Substitutions in a nanobody directed at an HPt domain

The starting design was a 118-residue nanobody (VHH) that the model could not place with confidence on its target, an HPt domain-containing protein from an unclassified Picosynechococcus. All structures and outcomes described here were computed, and none was measured in a laboratory.

Target sequence: MFDDSRLAAEISLDDLMEIVSDDVEVLKDVLKSFLEDAPKLLQEMQNGLLSQDLETIERNAHTLKSNSRLFRAKIFAEQCQALEDNARQSNWSSVTVQVPKLCQNFQVIARVLTAKLEQL

Starting design: QVQLQESGGGLVQPGGSLRLSCAASGSLSGIVVIGWYRQVPGKERELVATILSSGRTTFADSARGRFTISRGNAKNTVYLQMNNLKPEDTAVYYCWSLSFGGGAQLTWGQGTQVTVSS

Co-folded model of the target and the binder:
Amino acid sequence: MFDDSRLAAEISLDDLMEIVSDDVEVLKDVLKSFLEDAPKLLQEMQNGLLSQDLETIERNAHTLKSNSRLFRAKIFAEQCQALEDNARQSNWSSVTVQVPKLCQNFQVIARVLTAKLEQL
Amino acid sequence: QVQLQESGGGLVQPGGSLRLSCAASGSLSGIVVIGWYRQVPGKERELVATILSSGRTTFADSARGRFTISRGNAKNTVYLQMNNLKPEDTAVYYCWSLSFGGGAQLTWGQGTQVTVSS
């Protein structure tokens, strides 16, 4: 059974809140921007599987890794790192498994962040 | 990637005005928020004003009513208009942005000195 609780438990807004000097309205807009942009990155990775575009998969995994660290999503970022590495090495057998799994795990991240956004 | 360049700092008398400029290069569609921090020597940086991609603006209490923030016509420049300046406004002012284009990027400009003294 995949451990959604571990993905969820590490999510924190503390770093981002420090970056925006405790401005809750700025924090909300940053969260909304991430929740809008991340699905687009994931969709482009899925399209990259169909078109055999490893460069897009690598680039988008790198971007999503970096963005997820703002929310202390360490486990998710490590999954992005592994996908980035396998895309760079042309390891298609891993990439074809990892992209769908990353999409599923992002649903957990998005649910947690959406709940936090609503409580602000 | 986003890069930021400030200008407009200087020496001004109490009660005077200055207009700071921050020129952003790179993809402006990736910028989520851009704004200004200031730092007095020996103190932590203070957020002064921001403008969000939505157009919403925010201000620190110390700046509210005296400062305004706006974007230029081409939307690649952000201005901080500082009116009725006080000696406690003396600081290095930094332009600052958070962008999601090409990865999370927190960018700081080089800073511009504002000195309010008679």

Residues were numbered sequentially along each chain, without an antibody numbering scheme. Each round altered the working design, meaning the best design up to that point, and was compared with it. Substitutions were always in the binder.

Round 1 made three substitutions in CDR3: G to S at position 102, G to S at position 103 and L to R at position 106. Given these, the model expected diminished binding. They reduced the loop's flexibility and added a charge, but neither design had a reliable placement, so no contact could explain the result.

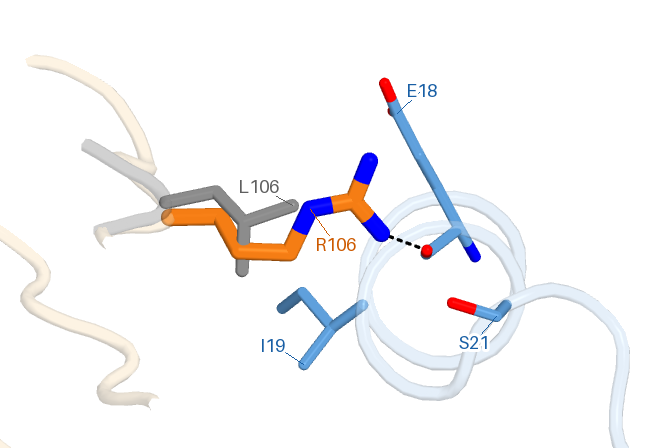
L to R at position 106 near target E18, I19 and S21, with the old binder laid onto the new pose (old side chain gray, new one orange, target residues blue). The close-ups each come from a single predicted structure, whose polar contacts are dashed; a bond that most other predictions lack is treated as absent in the text.

With L to I at position 52 in CDR2, predicted binding in round 2 came out weaker than for the working design. The side chain stayed hydrophobic but branched closer to the backbone. The binding mode remained uncertain, as did the cause of the loss.

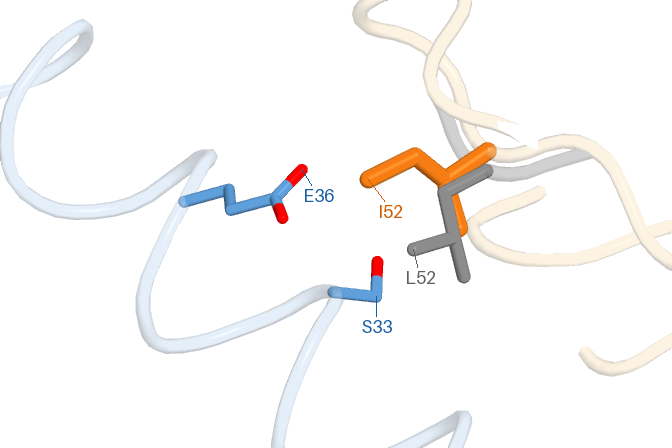
L to I at position 52 near target S33 and E36, with the old binder laid onto the new pose.

In round 3, with V to I at position 32 in place, the modelled binder engaged the target less well than the working design. The extra carbon in CDR1 produced no dependable contacts from which to infer a reason.

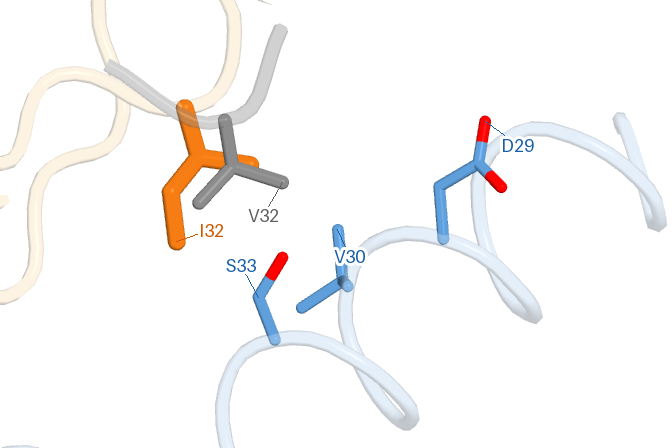
V to I at position 32, shown with target D29, V30 and S33.

In round 4, the binder bearing V to G at position 32, R to N at position 56 and G to F at position 103 underperformed the working design in the prediction. CDR1 lost a side chain, CDR2 lost a charge and CDR3 gained an aromatic ring. With the interface still undefined, their effects could not be separated.

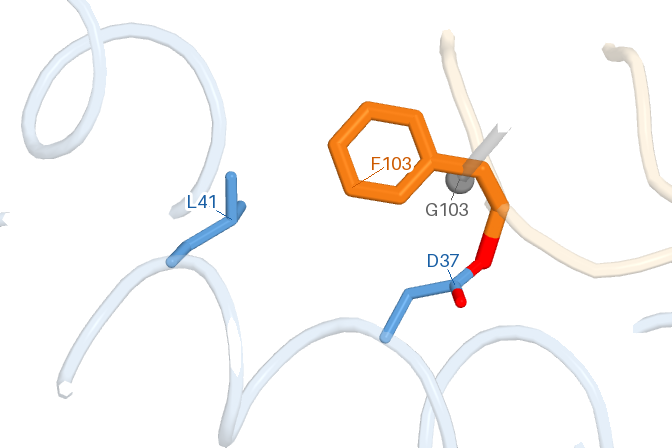
G to F at position 103 near target D37 and L41, with the old binder laid onto the new pose.

Round 5 tested L to V at position 106, which per the model probably did not alter affinity. Shortening this hydrophobic CDR3 side chain left the placement unresolved, and leucine was retained.

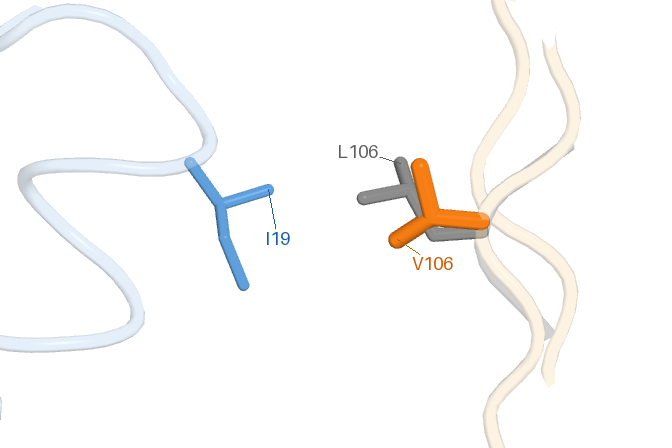
L to V at position 106, shown with target I19.

With G to L at position 103 introduced in round 6, predicted affinity fell. Serine and phenylalanine had also appeared here in poorer designs, though only with other substitutions. CDR3 may have benefited from the flexibility of glycine, but no contacts were available to support this.

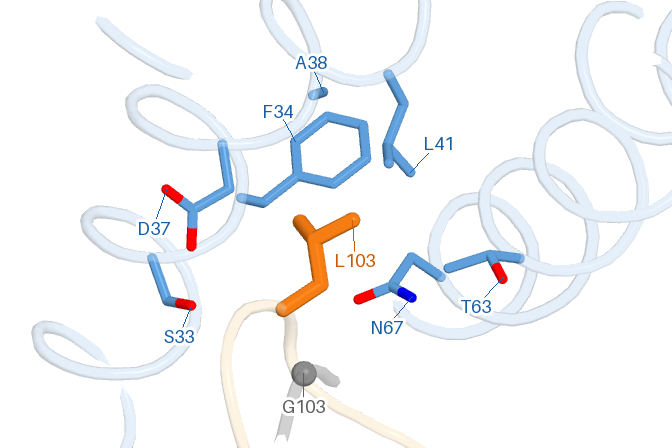
G to L at position 103 near target S33, F34, D37, T63 and N67, with the old binder laid onto the new pose.

Given T to V at position 50 in round 7, the model expected essentially unaltered binding. Exchanging a hydroxyl for a methyl group preserved the shape of this CDR2 residue and did not settle the binder on the target. Threonine was kept.

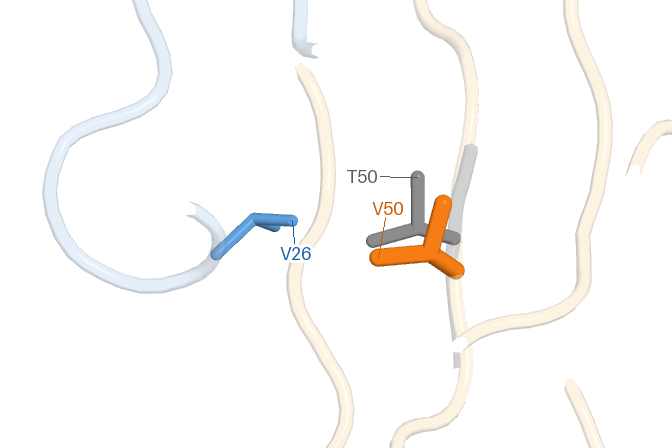
T to V at position 50, shown with target V26.

With L to F at position 98, computed binding in round 8 came out weaker. The larger, more rigid side chain in CDR3 yielded no trustworthy interface in which to trace the loss.

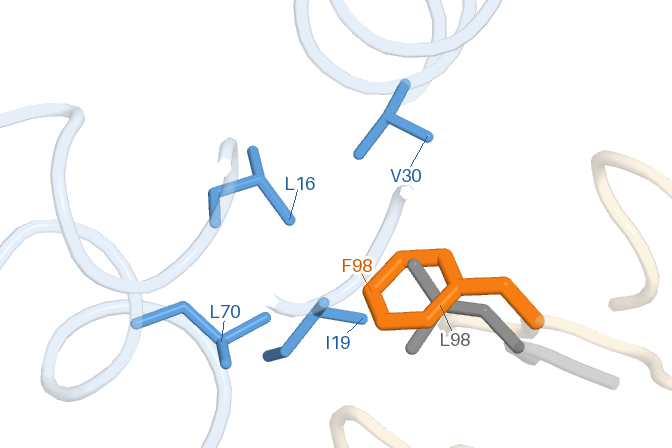
L to F at position 98, shown with target L16, I19, V30 and L70.

With R to W at position 56 in place in round 9, the target was predicted to be engaged less well. As in round 4, CDR2 lost a positive charge, which might have mattered against this acidic target. The placement was too uncertain to identify a partner.

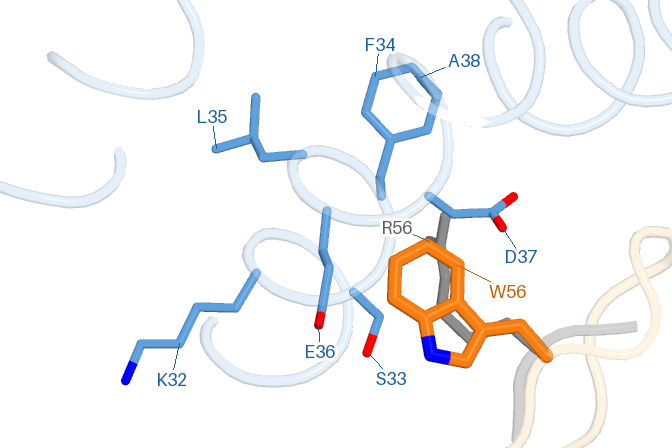
R to W at position 56 near target residues K32 to A38, with the old binder laid onto the new pose.

The binder bearing L to I at position 98 underperformed the working design when modelled in round 10. Both a larger residue and an isomer had now fared worse than leucine, suggesting that shape mattered here, although the binding mode was still unknown.

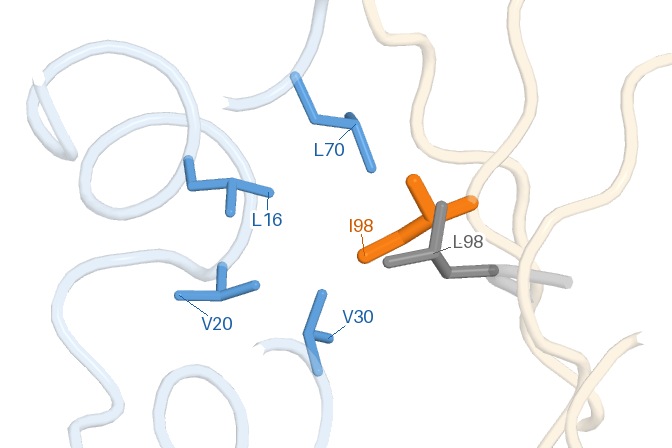
L to I at position 98, shown with target L16, V20, V30 and L70.

Round 11 combined L to R at position 52, R to W at position 56 and G to S at position 103, which per the model probably lowered affinity. Moving the arginine within CDR2 gave no reliable placement. Tryptophan had already been unfavorable alone, but the share of each substitution here was unclear.

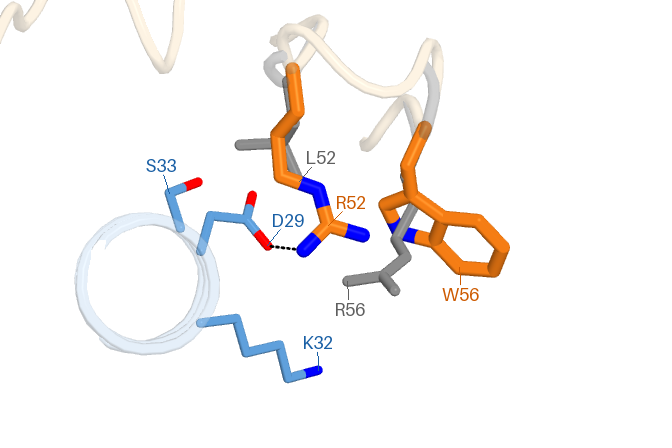
L to R at position 52 and R to W at position 56 near target D29, K32 and S33, with the old binder laid onto the new pose.

With F to Y at position 100 introduced in round 12, computed affinity fell. The added hydroxyl made this CDR3 ring longer and more polar, but no defined contacts accounted for the decline. The starting sequence remained the working design.

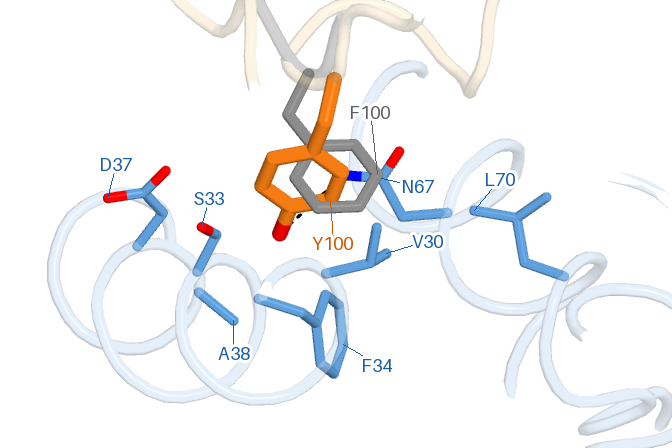
F to Y at position 100, shown with target V30, S33, F34, D37, A38, N67 and L70.

Round 13 combined V to I at position 32, F to L at position 100 and L to Q at position 106. Given these, the model expected greatly improved binding, and it now placed the binder with confidence. In CDR1, I32 rested against target V30 and S33. In CDR3, L100 lay against target F34 and N67 and made a backbone hydrogen bond to N67, while Q106 met target I19.

Aliphatic side chains plausibly suited the nonpolar surface of target V30 and F34, and leucine may have fitted more easily than an aromatic ring. No single substitution could be credited, however, and I32 alone had been unfavorable in round 3. All three were carried forward.

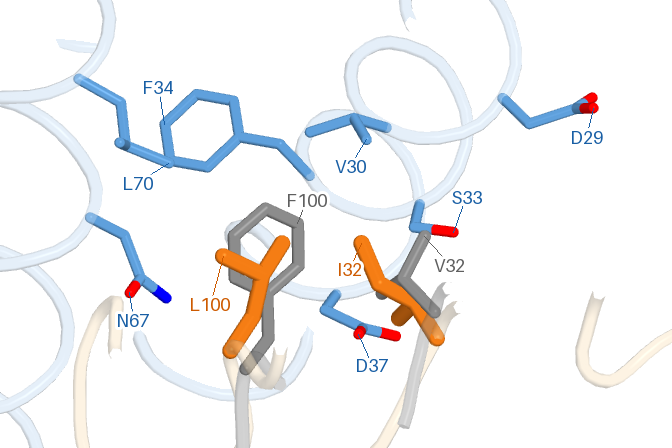
F to L at position 100 and V to I at position 32, shown with target D29, V30, S33, F34, D37, N67 and L70.

With G to A at position 101, G to A at position 102 and A to P at position 104, predicted binding in round 14 came out weaker than for the new working design. Both glycines had only grazed target T63, as did the alanines, and position 102 lost a marginal contact with target H62. A104 had made backbone hydrogen bonds to target S66 and N67 and had rested on L70. P104 still touched these residues but made no such bonds, and binder L100 lost contact with target F34. Proline lacks a backbone NH and was therefore a plausible cause, though it was not tested alone. The set was discarded.

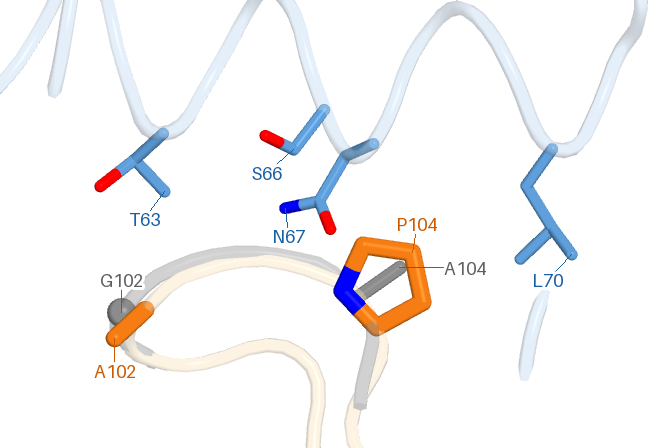
A to P at position 104 and G to A at position 102, shown with target T63, S66, N67 and L70.

With G to L at position 101 in place in round 15, the target was predicted to be engaged better than by the working design. The contacts did not explain this, since glycine had brushed target T63 and leucine made no consistent contact at all. An indirect effect on the conformation of CDR3 was possible. L101 was adopted.

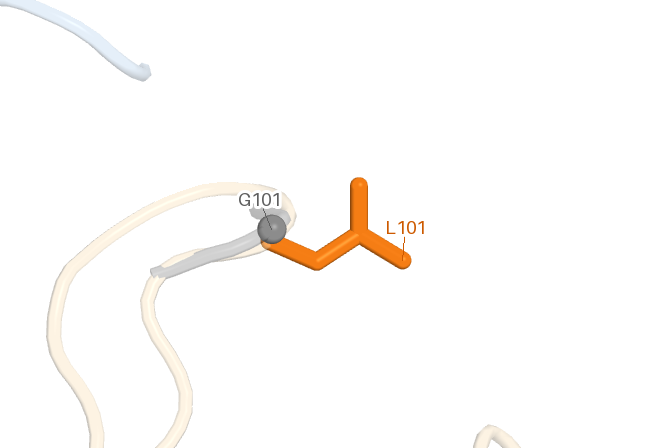
G to L at position 101, with no target residue close enough to be drawn.

In round 16, the binder bearing S to R at position 53 outperformed the working design by a large predicted margin. This CDR2 serine had made only a glancing contact with target D29. Arginine made a backbone hydrogen bond to D29, lay along target S33 and formed salt bridges with target E36 and D37. Its length and positive charge probably let it reach acidic residues that serine could not. Nearby, binder T58 lost a hydrogen bond to target D23 and came to rest on target V26. R53 was carried forward.

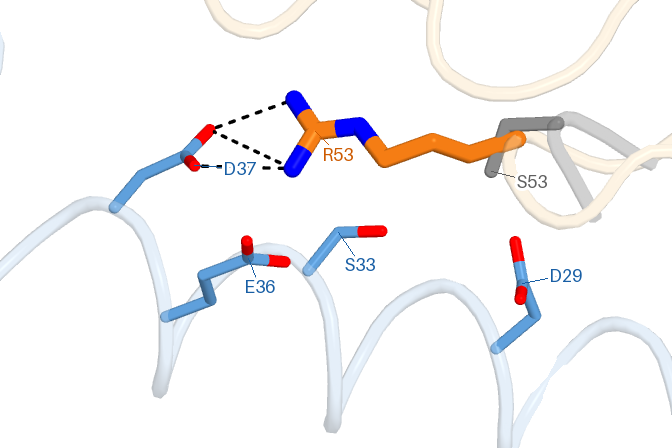
S to R at position 53, shown with target D29, S33, E36 and D37.

Round 17 tested L to M at position 100, which per the model probably did not alter affinity. Methionine preserved leucine's contacts with target S33, F34 and N67, including the backbone hydrogen bond, and also reached target L70. The site appeared to accept either nonaromatic hydrophobic residue, with no benefit from the added reach. Leucine was retained.

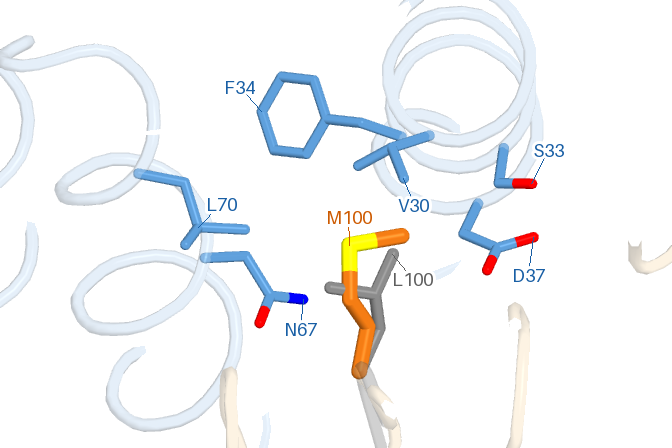
L to M at position 100, shown with target V30, S33, F34, D37, N67 and L70.

The best design overall was that of round 16, carrying I32, R53, L100, L101 and Q106. It had a confidently modelled interface and was predicted to bind far better than the starting design.

Final design: QVQLQESGGGLVQPGGSLRLSCAASGSLSGIIVIGWYRQVPGKERELVATILRSGRTTFADSARGRFTISRGNAKNTVYLQMNNLKPEDTAVYYCWSLSLLGGAQQTWGQGTQVTVSS

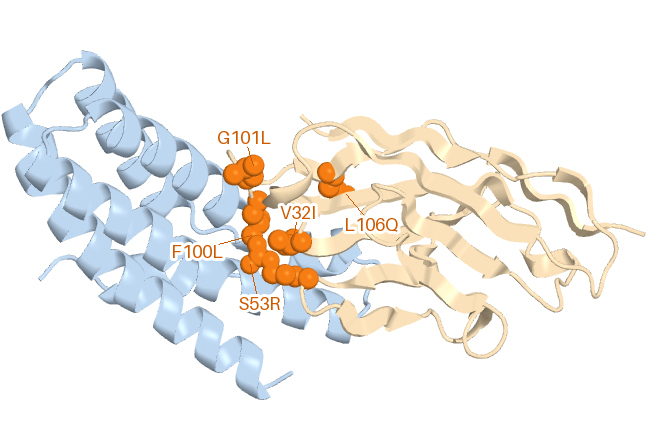
The final complex, with the target in pale blue, the binder in pale orange and side chains that differed from the start as orange spheres.

Taken together, the predictions favored a binder that covered the nonpolar faces of the target's helices with medium-sized aliphatic side chains. Binder I32 and L98 met target V30, binder V33, L52 and T58 met target V26, and leucine or methionine at position 100 met target F34 and N67. The framework also contributed, with L47 against target V20 and Y37 hydrogen-bonded to the backbone of target I19, a residue that binder Q106 also touched. At the acidic margin, the predictions favored long, positively charged side chains, with R53 paired to target E36 and D37, and R56 to target E25. They also favored a CDR3 backbone able to hydrogen-bond to target S66 and N67 through positions 100 and 104, along with leucine at position 101 for reasons the contacts did not reveal.

The predictions argued against the CDR3 variant with proline at position 104. With less certainty, because these were tested before the binder had a reliable placement, they also disfavored isoleucine at position 52, tryptophan in place of R56, phenylalanine or isoleucine at position 98, tyrosine at position 100 and replacement of G103.